Designing a nanobody against a Streptomyces HNH motif protein

The target is an HNH endonuclease signature motif containing protein from an unclassified Streptomyces.

Target sequence: MTKGLPMWDDYDRRALERLMAKCVEDEAGCWVWKGSAPGGQNRRTGGAKRYGDISYRGRQVVVHRLAYTLMVDDIPEGLQLDHLCQNTLCVNPGHLEPVTASENIRRAVAARNGGAHG

Starting nanobody sequence: QVQLVESGGGSVQAGGSLRLSCAASGRTSRITRMAWFRQAPGKERENVAVIRSRSGRTYYAESVKGRFTISRDNAKNTVYLQMNSLKPEDTAVYYCAAGEGPAYKPTEDEEYQYWGQGTQVTVSS

Predicted structure:
Amino acid sequence: MTKGLPMWDDYDRRALERLMAKCVEDEAGCWVWKGSAPGGQNRRTGGAKRYGDISYRGRQVVVHRLAYTLMVDDIPEGLQLDHLCQNTLCVNPGHLEPVTASENIRRAVAARNGGAHG
Amino acid sequence: QVQLVESGGGSVQAGGSLRLSCAASGRTSRITRMAWFRQAPGKERENVAVIRSRSGRTYYAESVKGRFTISRDNAKNTVYLQMNSLKPEDTAVYYCAAGEGPAYKPTEDEEYQYWGQGTQVTVSS
Repeated sequence: MTKGLPMWDDYDRRALERLMAKCVEDEAGCWVWKGSAPGGQNRRTGGAKRYGDISYRGRQVVVHRLAYTLMVDDIPEGLQLDHLCQNTLCVNPGHLEPVTASENIRRAVAARNGGAHG
Repeated sequence: QVQLVESGGGSVQAGGSLRLSCAASGRTSRITRMAWFRQAPGKERENVAVIRSRSGRTYYAESVKGRFTISRDNAKNTVYLQMNSLKPEDTAVYYCAAGEGPAYKPTEDEEYQYWGQGTQVTVSS
């Protein structure tokens, strides 16, 4: 069985509590993850994005994907979550939208150029 | 704006079955979950079942587990509650509800923004 996990068992309720206990809400309404966030600065160059991770059912998983799955629904196969707030440590599912990898790239390019239109 | 219309309520003898329907219309694309709640006279409204709109994952109150089934048709605009082995304690007004966005506690009525008018289910012994 490779499909998603059961909704609202005791493990998932406790996992959501652990996740939320490590977040701080900012002025923009982001729920900013304050736990483990490997990668990013440890890379040489290249602008690698920094995402939080958390232990879930014996594995390290990407925290904003877990938050979305626990509070909203399974992420459609093959899609990524775009941070509409552009804060990659935000776990607020209201700031996350499932998109294709190509659309996510298109949005990232547009965001870098968006002030030029403005 | 989403509108929910329940149907299928009625009277039945204990041990019988009923199937409730909830038709959703309007801007349904932002709905992430739908649920059935019920309220008996003099009691607080309680969750009966929840279904997630995309995955179809379900949750049931312990009092109805094994007897009731929540489901959604392929069009994803109609949710059903199949109620089997009905008991007098199941007598209540049944409400369909729909919610947008995330939910911490999808069994709580505060997590739902849209509600139907309710349909009466009466189970006589």

Every structure and every change in binding described here is computed rather than measured.

1. Consider Arg52Phe, which is predicted to worsen binding greatly. In the starting binder, this CDR2 arginine lies against target Met7, Val72 and Asp73 and hydrogen bonds to the backbone of target Thr69 and Leu70. Phenylalanine cannot donate such bonds and keeps only the Val72 contact. Binder Arg57 picks up the Thr69 backbone, apparently without making up the loss. The starting design remains the current lead.

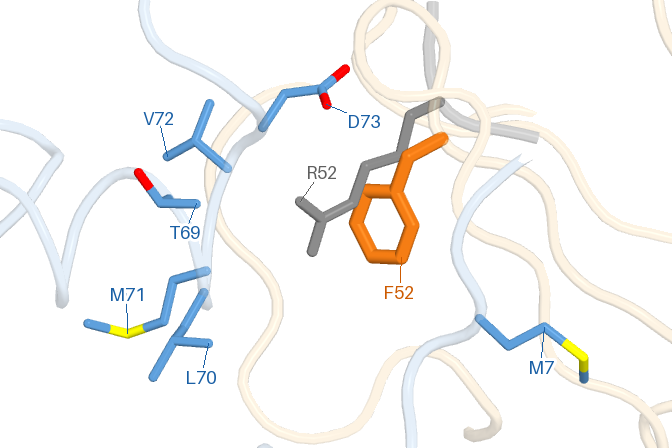
Arg52Phe near target Met7 and Thr69 to Asp73, with the old side chain gray, the new one orange and target residues blue. Dashes in these pictures mark polar contacts in a single prediction; only those that persist from model to model count as bonds in the text.

2. Tyr59Trp is computed to be favorable for binding. The CDR2 tyrosine touches only target Trp8, whereas tryptophan reaches both Met7 and Trp8. The larger ring probably covers more of this hydrophobic loop. The substitution joins the current lead.

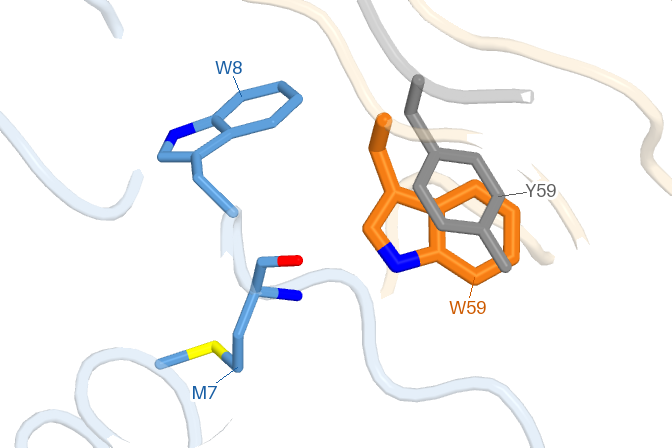
Tyr59Trp beside target Met7 and Trp8.

3. The Arg54Leu/Lys105Val mutant is expected to bind about as well as the current lead. In CDR2, leucine loses a hydrogen bond to the target Asp74 backbone, but keeps the backbone bond to Asp73 and the contact with Pro76. In CDR3, valine gives up the lysine's contact with target Leu5. Neither original side chain seems essential, and the pair is not carried forward.

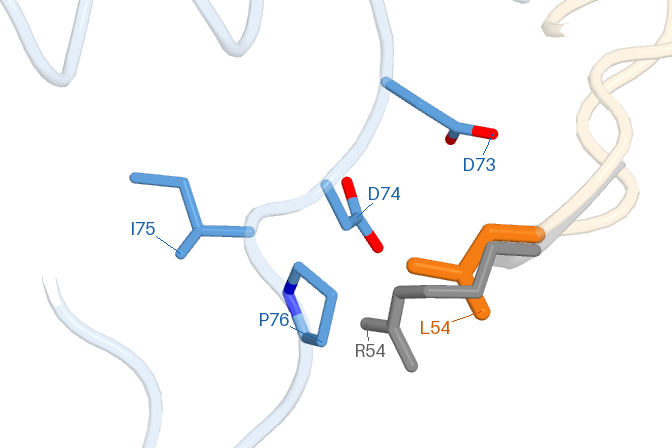
Arg54Leu beside target Asp73 to Pro76.

4. Consider Thr58Val/Tyr104Leu, which tends to worsen predicted binding. Binder position 58, in CDR2, has no lasting contact before or after. In CDR3, Tyr104 rests on target Leu16 and Met20, while leucine meets Met71 instead. Losing the aromatic ring may be the cost, but this round does not separate the substitutions, and both are dropped.

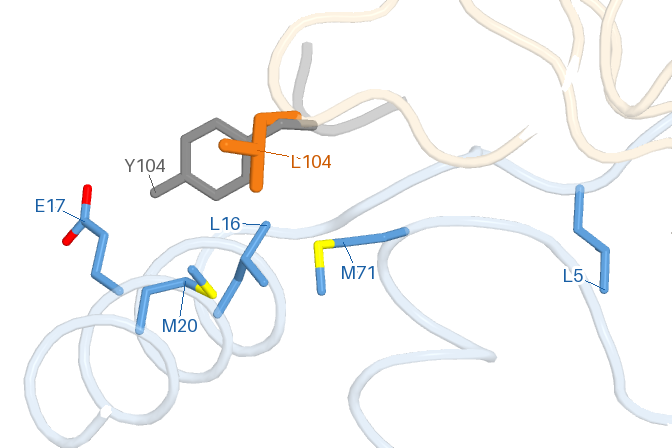
Tyr104Leu near target Leu16, Met20 and Met71.

5. Arg52Met/Ala103Val is predicted to be highly unfavorable for binding. In the current lead, Arg52 hydrogen bonds to the backbone of target Thr69, Leu70 and Val72, and Ala103 in CDR3 pairs backbone to backbone with target Met71. The mutant cannot be placed reliably, so its contacts are unknown. Methionine's inability to replace the arginine's bonds is a plausible cause, though valine may contribute. Neither is kept.

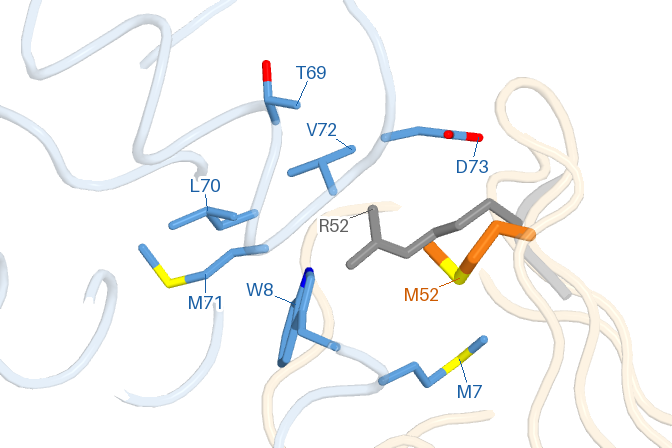
Arg52Met near target Met7, Trp8 and Thr69 to Asp73.

6. The Val50Phe/Pro106Arg mutant is expected to bind far less avidly than the current lead. Neither original residue holds a steady contact in that model. Phenylalanine in CDR2 now reaches target Pro6, and arginine in CDR3 reaches target Gly4. However, binder Arg57 trades its salt bridge with target Asp74 for one with Asp12, and binder Tyr104 leaves target Met20. The new contacts seem to cost more useful ones, and the pair is discarded.

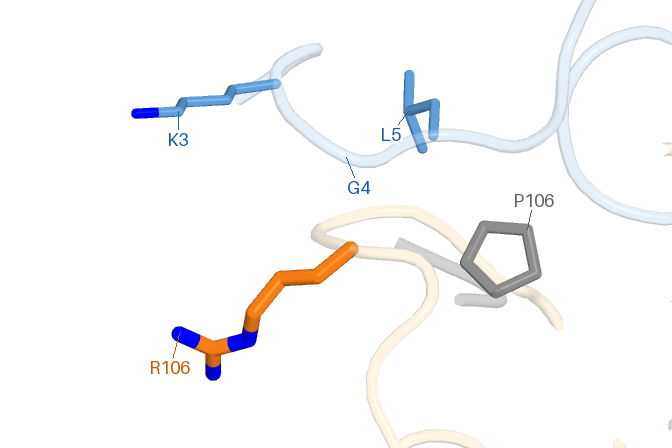
Pro106Arg near target Lys3, Gly4 and Leu5, with the old binder laid onto the new pose.

7. Consider Thr58Leu, which worsens modelled binding. Leucine touches target Pro6 where threonine has no stable partner, but neighboring binder Arg57 loses its salt bridge to target Asp74. A little hydrophobic contact probably does not repay that loss. Threonine stays.

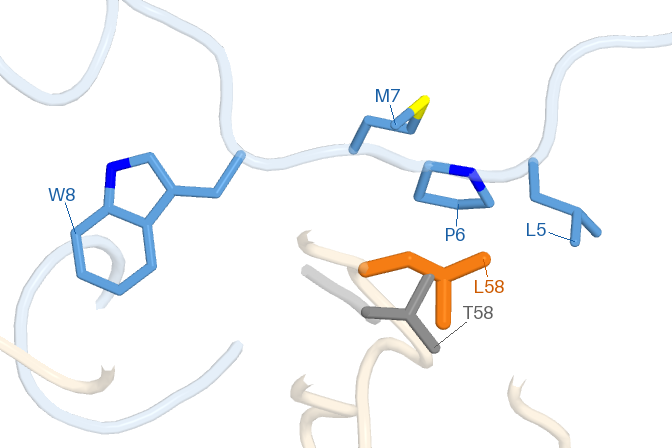
Thr58Leu beside target Leu5 to Trp8.

8. Thr107Leu is computed to be unfavorable for binding. This CDR3 threonine hydrogen bonds to the target Gly4 backbone and lies against Pro6. Leucine has no hydroxyl and only grazes target Thr2, Gly4 and Leu5, which may explain the decline. The current lead is unchanged.

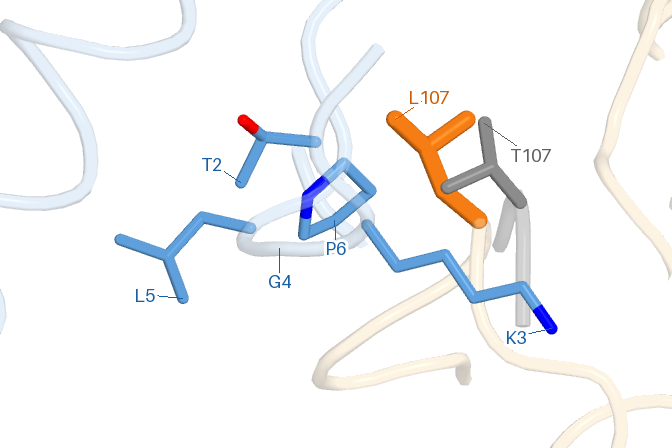
Thr107Leu beside target Thr2 to Pro6.

9. The Tyr104Phe mutant is predicted to bind more avidly than the current lead. Without its hydroxyl, the ring keeps target Met20 and exchanges Leu16 for Trp31 and Met71, suggesting a better fit among nonpolar side chains. Elsewhere, the backbone of binder Ser55 and Gly56 gains hydrogen bonds to target Thr2, Lys3 and Gly4. Phe104 is carried forward alongside Trp59.

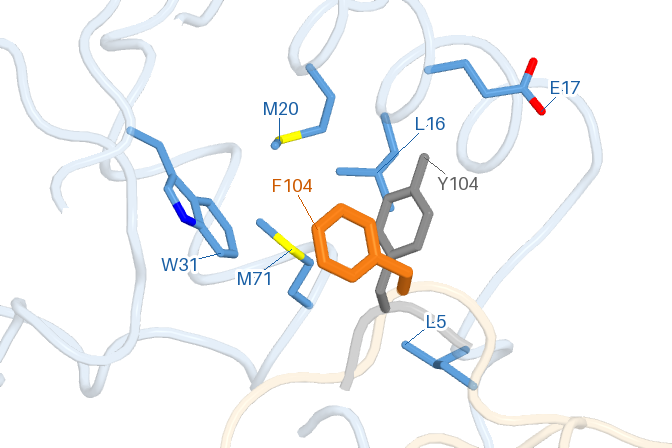
Tyr104Phe among target Leu16, Met20, Trp31 and Met71.

10. Consider Arg57Lys, which sharply worsens predicted binding. The CDR2 arginine contacts target Thr2, Leu5, Pro6 and Met7, hydrogen bonds to the Pro6 backbone and forms a salt bridge with Asp74. Lysine instead meets target Trp8 and Asp12, and the binder shifts position. Charge alone appears insufficient: arginine's broad guanidinium group may be what links the two target loops. Arginine is retained.

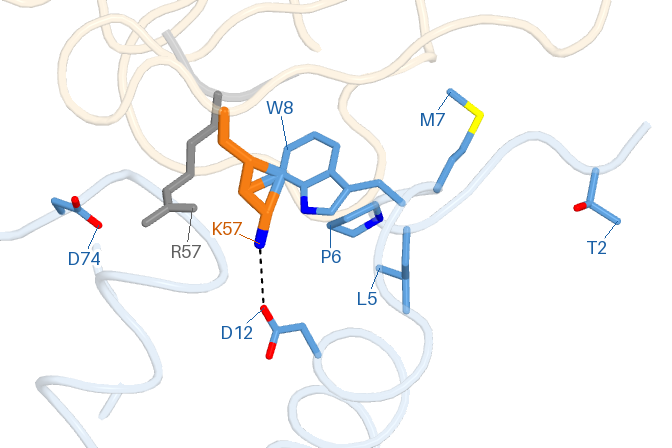
Arg57Lys with target Pro6, Trp8, Asp12 and Asp74.

11. Pro102Arg is modelled as strongly unfavorable for binding. The CDR3 proline sits against target Met71 and Pro93; arginine keeps both and adds Trp31. However, binder Ser55 and Gly56 lose the hydrogen bonds gained in round 9. A charge may also suit this nonpolar patch poorly. The substitution is dropped.

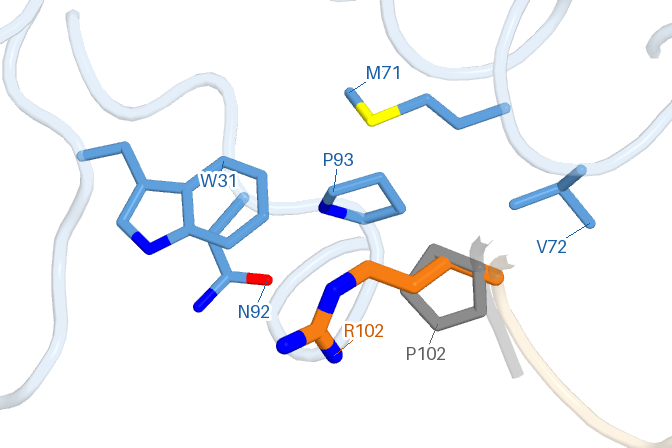
Pro102Arg near target Trp31, Met71 and Pro93.

12. The Pro106Ile/Thr107Asp mutant is expected to bind less avidly than the current lead. In that lead, Pro106 now touches target Met7 and Trp8, while Thr107 has no regular partner. Isoleucine keeps only Trp8, and aspartate forms a salt bridge with target Arg13. Binder Val50 and Arg52 also lose target Met7, so poorer packing there may outweigh the new charge pair. Neither substitution is adopted.

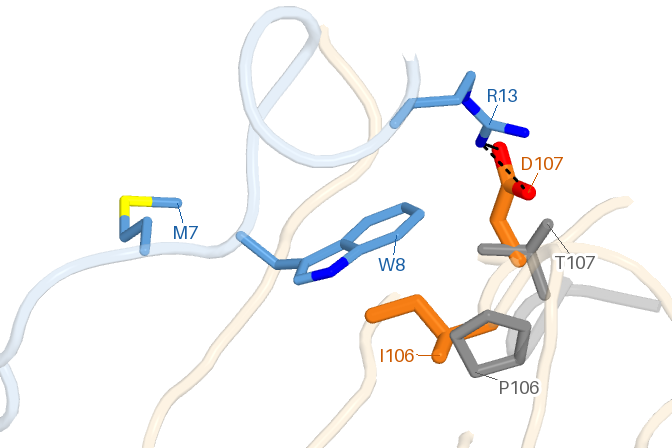
Pro106Ile/Thr107Asp near target Met7, Trp8 and Arg13.

13. Consider Pro106Tyr, which is predicted to weaken binding severely. Tyrosine touches target Met7 and Trp8, as proline does, but the binder moves. Its Arg52 stops packing against target Val72, and its Ser55 loses bonds to target Thr2 and Lys3. The compact, rigid proline probably helps seat the loop, and it stays.

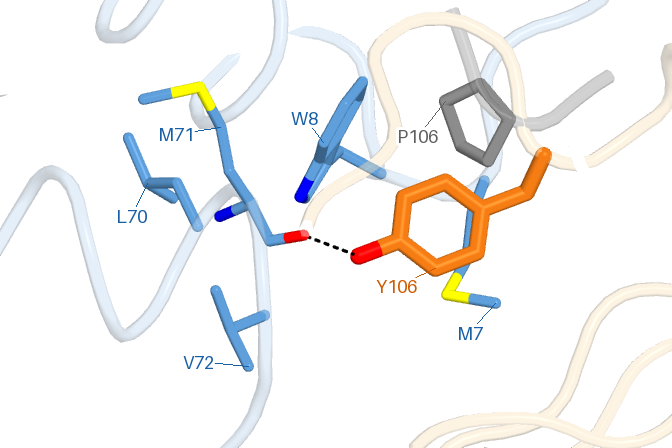
Pro106Tyr near target Met7, Trp8 and Leu70 to Val72.

14. Arg52Phe/Phe104Val is computed to be very unfavorable for binding. It removes both the arginine that bonds to the target backbone and the ring that lies against target Met20, Trp31 and Met71. No trustworthy arrangement of the complex emerges. Round 1 implicates Arg52Phe, while the valine's share is unknown. The current lead stands.

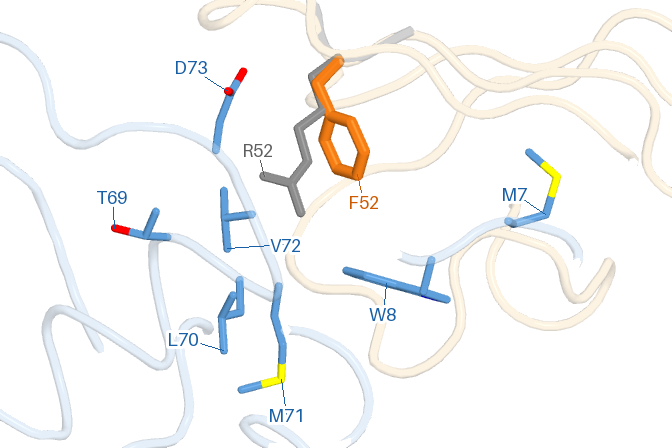
Arg52Phe near target Met7, Trp8 and Thr69 to Asp73.

15. The Thr58Tyr/Pro102Tyr mutant is predicted to bind more avidly than the current lead. In that lead, Thr58 pairs with the backbone of target Leu5 and Met7. Tyr58 preserves this pairing and trades a hydrogen bond to target Gly4 for packing along Gly4, Leu5 and Pro6. Tyr102 keeps target Met71 and Pro93 and adds Trp31, the same partners as arginine in round 11, but without a charge. Broader packing seems to outweigh hydrogen bonds lost at binder Ser55 and Gly56. Both substitutions are kept, though neither can be credited alone.

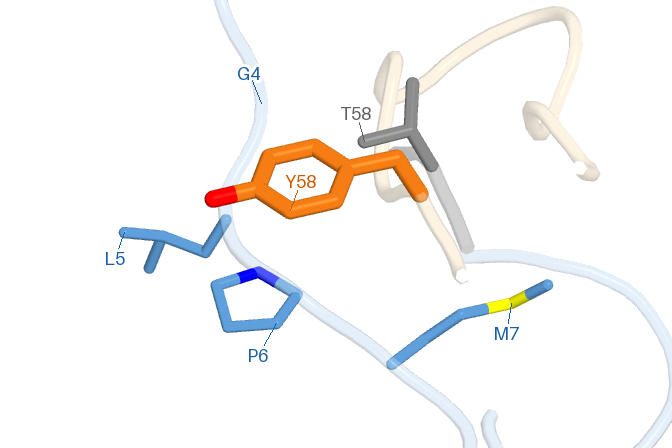
Thr58Tyr along target Gly4 to Met7.

16. Consider Gly56Ile, which greatly worsens computed binding. The CDR2 glycine only brushes target Gly4 and Leu5. Isoleucine settles against Leu5, but binder Val50 and Arg52 lose target Met7, and binder Tyr58 loses target Gly4. A branched side chain may crowd the loop or restrict its backbone. Glycine is retained.

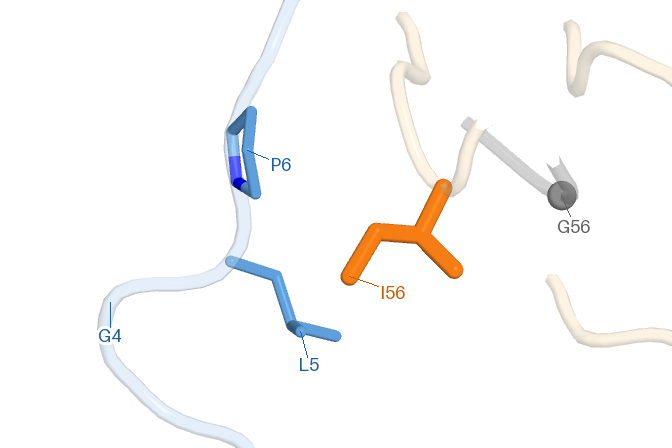
Gly56Ile beside target Gly4, Leu5 and Pro6.

The best design overall carries Thr58Tyr/Tyr59Trp/Pro102Tyr/Tyr104Phe. It is predicted to bind far better than the starting nanobody, and its interface is modelled with confidence.

Final sequence: QVQLVESGGGSVQAGGSLRLSCAASGRTSRITRMAWFRQAPGKERENVAVIRSRSGRYWYAESVKGRFTISRDNAKNTVYLQMNSLKPEDTAVYYCAAGEGYAFKPTEDEEYQYWGQGTQVTVSS

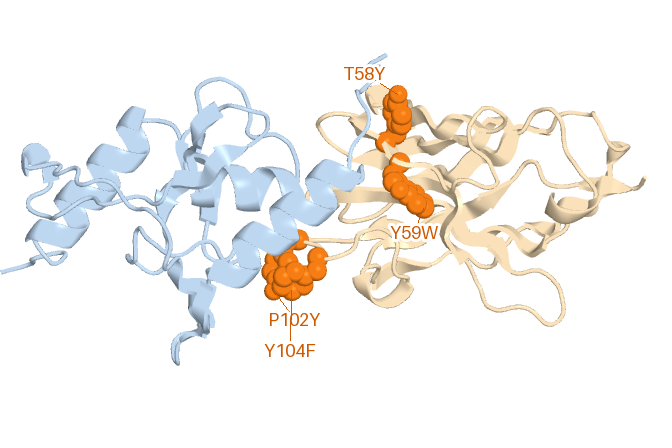
The final complex, with the target pale blue, the binder pale orange and side chains that differ from the start as orange spheres.

The predictions favor a binder with a polar CDR2 anchor flanked by aromatic packing. The anchor is two arginines: Arg52 bonds to the backbone of target Thr69, Leu70 and Val72, and Arg57 pairs with target Asp74. Binder Ser55 and the backbone at position 54 hold target Asp73, although the side chain at 54 appears tolerant of change.

Around this anchor, the predictions favor tryptophan at binder position 59 against target Met7 and Trp8, and phenylalanine at 104 against target Met20, Trp31 and Met71. Tyrosines at binder positions 58 and 102 are favored as a pair, one along target Gly4 to Pro6 and the other on target Trp31, Met71 and Pro93.

They argue against replacing either anchoring arginine, even with lysine at 57, adding bulk at binder Gly56 or Pro106, placing arginine at 102, or using leucine at 58 or 107. A new contact tends not to help predicted binding when it costs the packing around target Met7 or the salt bridge to target Asp74.